User: The target is a Knr4/Smi1-like domain-containing protein from Bacillus, possibly just one domain of it.

Target sequence: MQNIIIKKLEPVYGKDKKTVRTGTRVFGNIDKVNWMNVVNPPLSKEEIQVFEDEMETVFPEPYKYLLSLMNGSFLANLVRIAGQPKIGGLSDEEEYFQPFDLYSFQQLYASKKIPDSYFVFADSMDLGTIYAISEENRVLELHLRNKKVLRDLGTMEEWLDLLLEEAIRI

Starting nanobody: QVQLVESGGGLVQAGGSLRLSCAASGFTVEDYIMAWYRQAPGKEREWVAAIDLDDDETKYADSVKGRFTISRDNAKNTVYLQMNSLKPEDTAVYYCYVMSRRQYWGQGTQVTVSA

Folding the sequences together gives this model.
């Protein structure tokens, strides 16, 4: 079954795509190693459970929904979504496309200015933002430097739709 | 190109202090969250401390709170880890880390705390 991420990207980019050996799908080549979109393979329900066990936590449903579609990504040349990187046994190219580690995202972006109940899962260095899931399962956009909430972007599905519309604006 | 070079590690008795330095090049330390990680023999690498962009907010793993202090000197493009009241459990290779568009690690500096 082709998921909604791939269904949205594939028609727009045509031949400007490839699948690397790990199953990562990339769309819109910029240069030797950089692509407009990098979509890692989804995790199964069982793999998500293992990931939760390793993190010693229960993920919010919106983040599990993302993982079921893609184990981390870089979308629209703007937004980096964290996931679970594989450790060891990878070539340089395979390692380059691994998702940024969710644990590191959460340790690095933890702040007294961000409620402990927020689940940080994504950022954009170019926009100067970080993204978190609230207790109400809303996607919040926070200012990267001062941590103020800039926008409530809605549900995960609503935010993902906005992000994909940006990703297909060639 | 991004480089991180740690220094200041060594052998110290329990209760002692060390100051680690991380000299950065290829980017400006004040523009990114900087962190220290450590890896003890036979263990997974673990996060130790981070310094944020806004108001230089600092964060620490529970195991080091009150004993370690992360700081930076923007003029020298350098990040520090002041380690006080050292314990044998702090024995590890300490790594400087930055998460920019990519992850970058230093080569590490060994800290050994004897009983």
């Amino acid at each position: 079954m082709q998921n909604i991420i791939i269904k949205k990207l594939e028609p727009v980019y045509g031949k400007d795509k490839k699948t690397v050996r790990t199953g990562t799908r990339v769309f819109g080549n910029i240069d030797k190693v950089n692509w407009m979109n990098v979509v890692n393979p989804p995790l199964s329900k069982e793999e998500i459970q293992v990931f939760e066990d390793e993190m010693e936590t229960v993920f919010p449903e919106p983040y599990k929904y993302l993982l079921s579609l893609m184990n981390g990504s870089f979308l629209a040349n703007l937004v980096r979504i964290a996931g679970q990187p594989k450790i060891g046994g990878l070539s340089d190219e395979e390692e380059y496309f691994q998702p940024f580690d969710l644990y590191s995202f959460q340790q690095l972006y933890a702040s007294k200015k961000i409620p402990d109940s927020y689940f940080v899962f994504a950022d954009s260095m170019d926009l100067g933002t970080i993204y978190a899931i609230s207790e109400e399962n809303r996607v919040l956009e926070l200012h990267l430097r001062n941590k103020k909430v800039l926008r409530d972007l809605g549900t995960m599905e609503e935010w993902l739709d906005l992000l994909l519309e940006e990703a297909i604006r060639i | 190109q991004v480089q991180l070079v740690e220094s200041g590690g060594g052998l110290v008795q329990a209760g002692g202090s060390l100051r680690l330095s991380c000299a950065a090049s290829g980017f400006t330390v004040e523009d990114y969250i900087m962190a220290w990680y450590r890896q003890a023999p036979g263990k997974e690498r673990e996060w130790v401390a981070a310094i944020d962009l806004d108001d230089d907010e600092t964060k620490y793993a529970d195991s080091v709170k009150g004993r370690f202090t992360i700081s930076r000197d923007n003029a020298k493009n350098t990040v520090y880890l002041q380690m006080n009241s050292l314990k044998p459990e702090d024995t590890a290779v300490y790594y400087c880390y930055v998460m920019s568009r990519r992850q970058y690690w230093g080569q590490g500096t060994q800290v050994t705390v004897s009983a």

What is the site like?

Expert: It combines a hydrophobic patch, including target F100, F105, L108 and Y109, with basic residues such as R80, K113 and R145 and the acidic D126. Numbering is sequential along each chain, rather than by an antibody scheme. All structures and binding effects here are computed and would need experiments to confirm them.

User: What does the replacement L53D do in the binder's CDR2?

Expert: It ranks far worse, so the start remains the working design. Leucine rests against target L144 and R145. Aspartate forms a salt bridge with R145 but leaves L144, while binder D52 and D55 lose their salt bridges. Another charge may unsettle this already acidic loop.

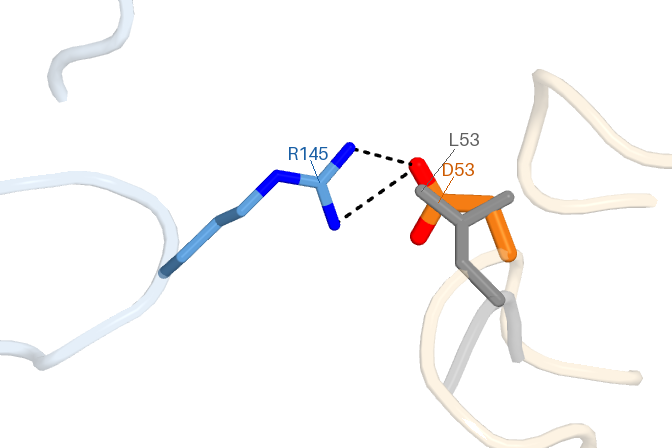
L53D beside target R145, with the old binder overlaid on the new pose, the old side chain gray, the new one orange and target residues blue. Only one of the repeated predictions is pictured each time, with dashes for its possible hydrogen bonds; the text counts only contacts that most of the models share.

User: What about D54S with E57Q, in the same loop?

Expert: The pair is disfavored by the calculation. Binder D54 pairs with target K113, and binder E57 hydrogen-bonds to target S111 and the K112 backbone. The neutral replacements only graze those residues, suggesting that this lysine-bearing stretch prefers acidic partners.

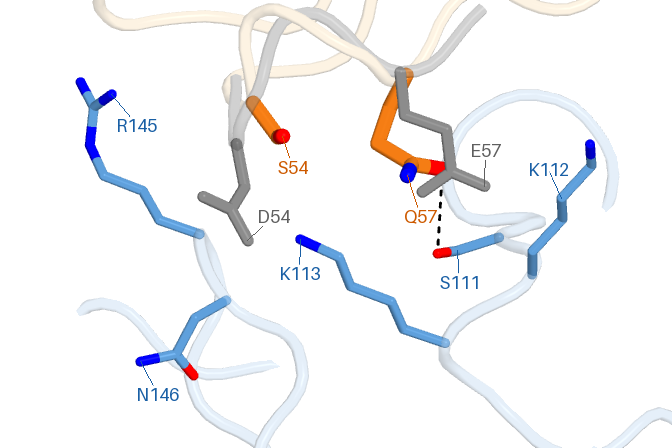
D54S and E57Q near target S111, K112, K113 and R145.

User: And E30D in CDR1 with S100G in CDR3?

Expert: This round ranks better and becomes the working design. Binder position 30 still only brushes target R145, and glycine keeps serine's backbone hydrogen bond to target R80. The contacts do not explain the gain, and neither replacement is tested alone.

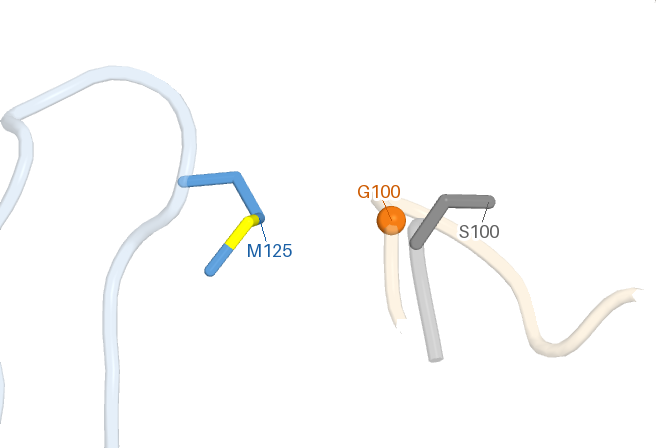
S100G near target M125.

User: How do I33M, D54W, M99Y and Q103Y fare together?

Expert: They are far inferior by the score, and no reliable complex is predicted. In the working design, binder I33, M99 and Q103 cover the hydrophobic patch, while D54 pairs with target K113. Larger side chains across all three loops may not fit, though no single culprit can be identified.

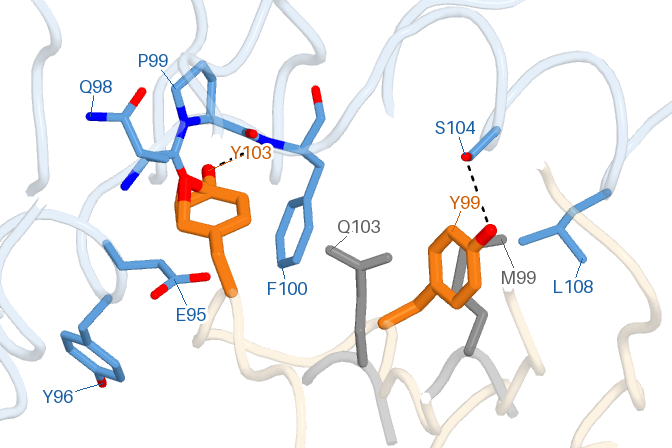
M99Y and Q103Y with target Y96, F100, S104 and L108.

User: What happens with D30Y, L53E, E57D and R102W?

Expert: The set is predicted to be strongly deleterious. Binder Y30 and W102 make much the same contacts as their predecessors, but CDR2 suffers. Its E53 loses target L144, its shorter D57 gives up the hydrogen bonds to target S111 and K112, and its D55 separates from target K113. Those losses plausibly account for the drop.

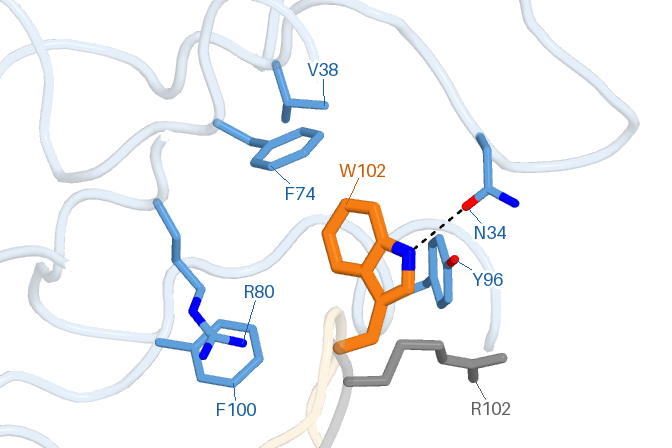
R102W among target F74, R80, Y96 and F100.

User: What does L53P do alone?

Expert: It ranks far worse. Proline gives up leucine's contact with target L144 and scarcely reaches R145. Lost packing or a more constrained backbone may be costly in this sequence context.

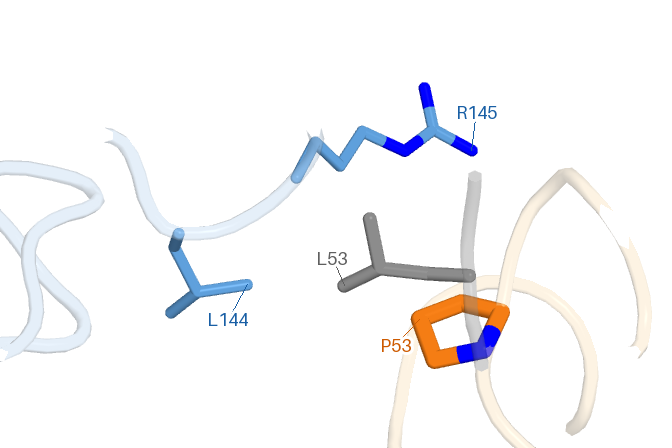
L53P beside target L144 and R145.

User: How about L53T, K59R, Y97R and R102G?

Expert: The calculation strongly disfavors them. New polar contacts appear, including a hydrogen bond from binder T53 to the target R145 backbone and a salt bridge from binder R97 to target D101. However, binder positions 53, 97 and 102 stop leaning on target L144, L108 and Y96, respectively. Polar groups must shed water to pair up, so they may not repay the lost packing.

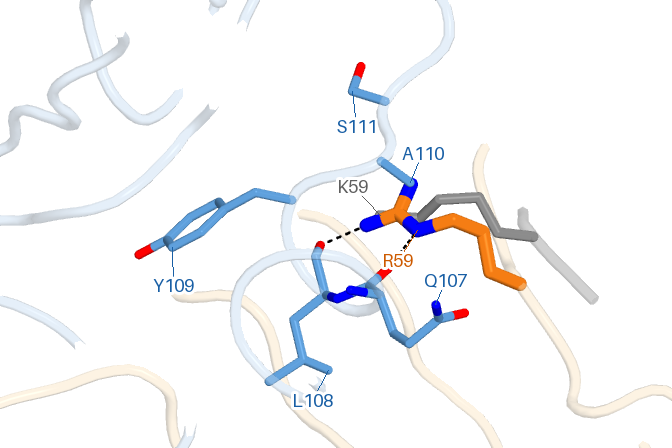
K59R along target Q107 through S111.

User: And a round with L53I, E57D, M99F and R101P?

Expert: It is inferior by the score. Binder F99 keeps methionine's hydrophobic partners, but I53 loses target L144 and D57 loses the target K112 backbone. Binder R101 hydrogen-bonds to target N77 and R80 and forms a salt bridge with D126. Proline, with neither a charge nor a backbone NH, merely rests against target M125, a likely part of the cost.

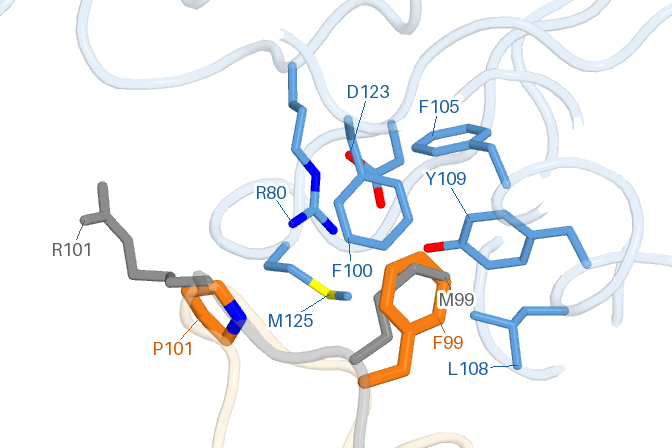
M99F and R101P with target R80, F100, F105, Y109 and M125.

User: What comes of D54W with R101L?

Expert: The pair ranks far worse. Tryptophan stays against target R145 and leucine meets target M125, but the salt bridges to target K113 and D126 disappear, along with hydrogen bonds to N77, R80 and S111. Hydrophobic side chains seem poor substitutes at these charged spots.

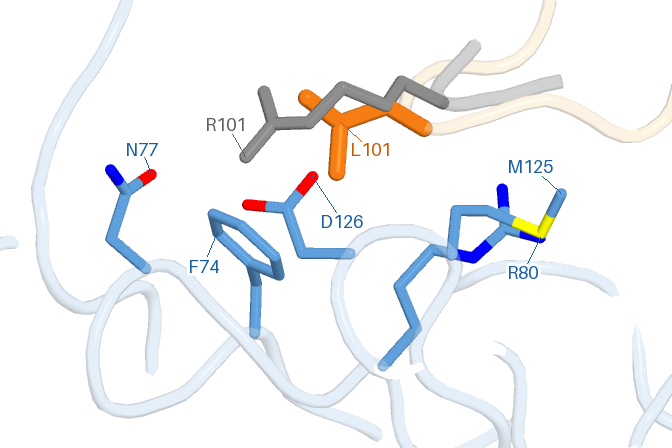
R101L near target N77, R80, M125 and D126.

User: How do D54N and G100Y compare?

Expert: Together they are predicted to be strongly deleterious. Asparagine trades the salt bridge with target K113 for a hydrogen bond to the target R145 backbone. Tyrosine keeps the backbone bond to target R80. Either the missing charge or the added bulk could be responsible.

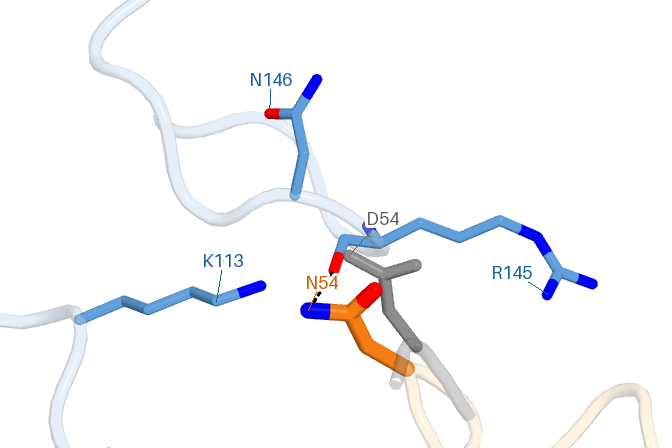
D54N with target K113, R145 and N146.

User: What about A35R with G100S?

Expert: This round is far inferior by the score, with no dependable binding geometry. Binder A35 lies at the fringe of target L108, where a long, charged arginine may find no room. That is the likelier cause, since the starting binder accommodates S100.

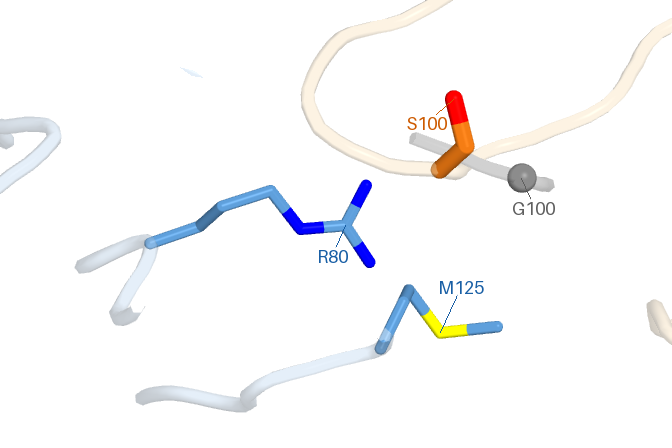
G100S near target R80 and M125.

User: What does K59R do by itself in CDR2?

Expert: It is favored by the calculation and joins the working design. Arginine keeps lysine's hydrogen bonds to the backbone of target L108 and A110 and adds contact with S111. Binder framework residue W47 also engages target Y103. The broad guanidinium group probably suits these exposed carbonyls, a benefit that other replacements may have masked earlier.

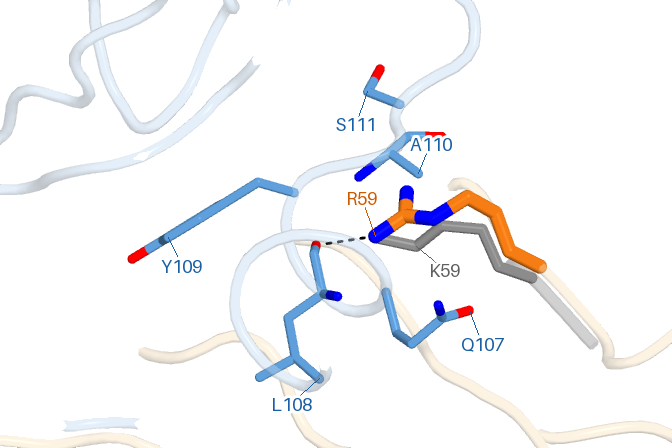
K59R beside target L108, A110 and S111.

User: And Y32L, I33V, D54Y and R102A?

Expert: They rank far worse. Each removes something: binder position 32 loses target M125, position 33 loses target Y109, position 54 loses its salt bridge to target K113, and position 102 loses target Y96. The penalty may be cumulative.

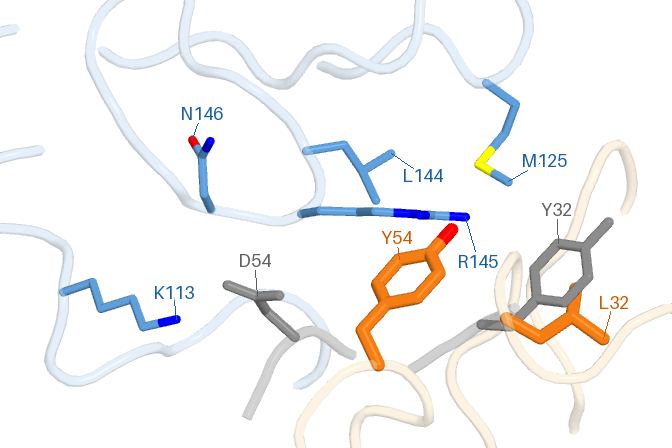
D54Y and Y32L with target K113, M125 and R145.

User: How does M99F fare alone in CDR3?

Expert: It is predicted to be deleterious. Like methionine, phenylalanine touches target F100, F105, L108 and Y109. Binder R101 gains a backbone bond to target R80, but binder W47 loses target Y103 and binder D54 loses target K113. The rigid ring may shift how this version of the binder sits.

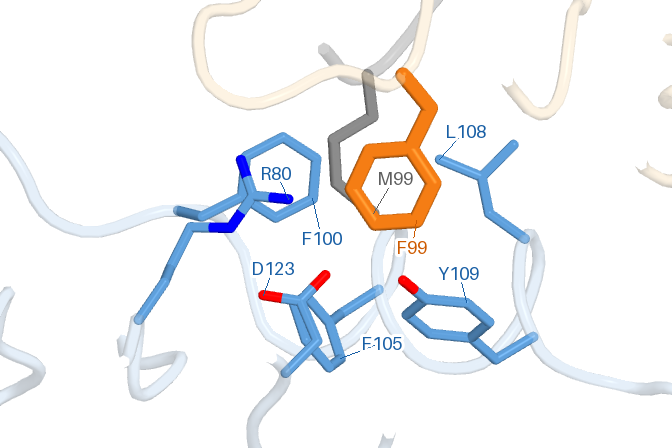
M99F among target F100, F105, L108 and Y109.

User: What about combining L53P, M99F, G100S and Q103G?

Expert: The combination is superior by the score and becomes the working design. Binder F99 now reaches target R80 and M125 as well as the hydrophobic patch. Binder G103 leaves target F100, which binder Y97 takes up, and binder S100 keeps the backbone bond to target R80. In CDR2, P53 loses target L144, while D54 gains a salt bridge with target R145.

Both L53P and M99F are disfavored alone, so their effects appear to depend on context. Removing the glutamine side chain might let the aromatic rings settle differently, but no variant isolates that.

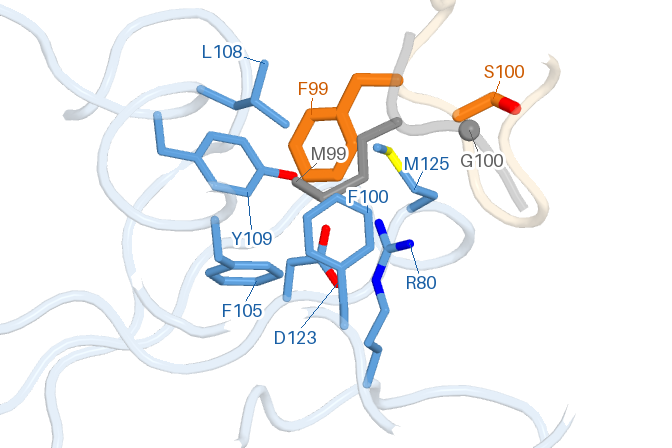
M99F and G100S with target R80, F100, F105, Y109 and M125.

User: What follows from I33V with D54E?

Expert: The pair ranks worse. Glutamate preserves the salt bridge to target R145, but the smaller valine keeps only target L108 and loses Y109, while binder F99 slips from target R80. Thinner packing is a plausible cause, though the longer acid may contribute.

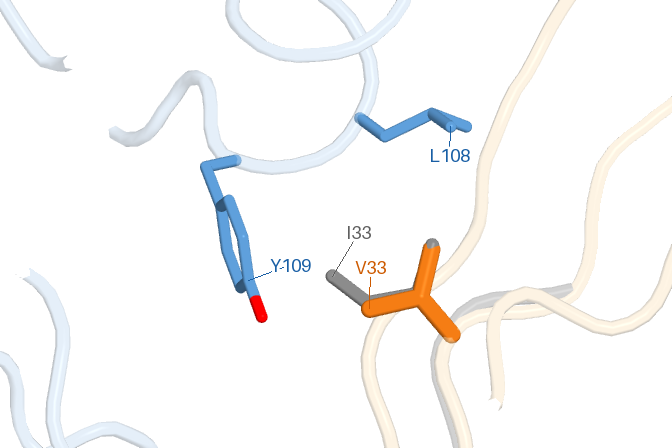
I33V beside target L108 and Y109.

User: And P53K?

Expert: It is strongly disfavored by the calculation, which cannot place the binder with confidence. Proline lies against target R145, so lysine would probably bring like charges together.

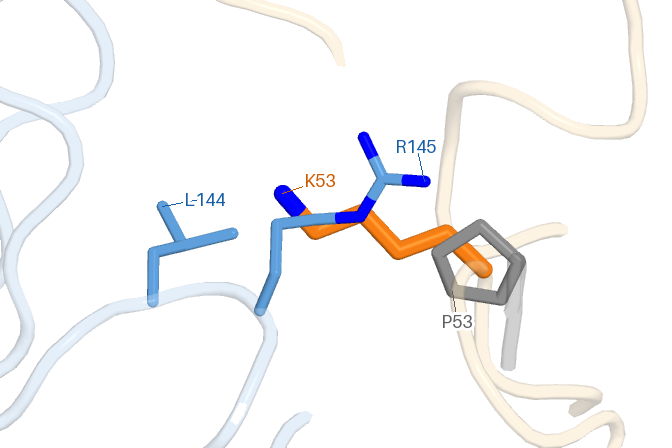
P53K overlaid on the earlier design's pose, near target L144 and R145.

User: Which design is best overall?

Expert: It is the working design carrying E30D, L53P, K59R, M99F and Q103G, with position 100 back to serine. It ranks far better than the start, and its interface is predicted with confidence.

Final sequence: QVQLVESGGGLVQAGGSLRLSCAASGFTVDDYIMAWYRQAPGKEREWVAAIDPDDDETRYADSVKGRFTISRDNAKNTVYLQMNSLKPEDTAVYYCYVFSRRGYWGQGTQVTVSA

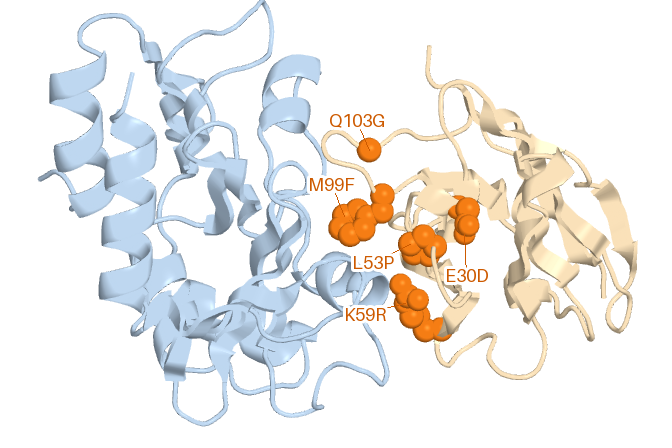
The whole final complex, with the target pale blue, the binder pale orange and side chains that differ from the start as orange spheres.

User: What does this target want from a binder?

Expert: The predictions favor a hydrophobic center, with binder I33 against target L108 and Y109, binder Y97 against target F100, and methionine or phenylalanine at binder position 99, depending on the accompanying residues.

Around it, they favor complementary polar groups. Acidic binder D54, D55 and E57 face target R145, K113 and S111. Binder R59 bonds to the backbone of target Q107, L108 and A110, and binder R101 engages target N77, R80 and D126. Framework Y37 and W47 add contacts with target S104 and Q107. Binder position 100 bonds through its backbone, with glycine or serine in the favored designs.

The predictions argue against a charge at binder position 53, where leucine or, in the final combination, proline serves. They also disfavor combinations that remove the charge at binder 54 or 101, shorten 33 or 57, or put arginine at 35.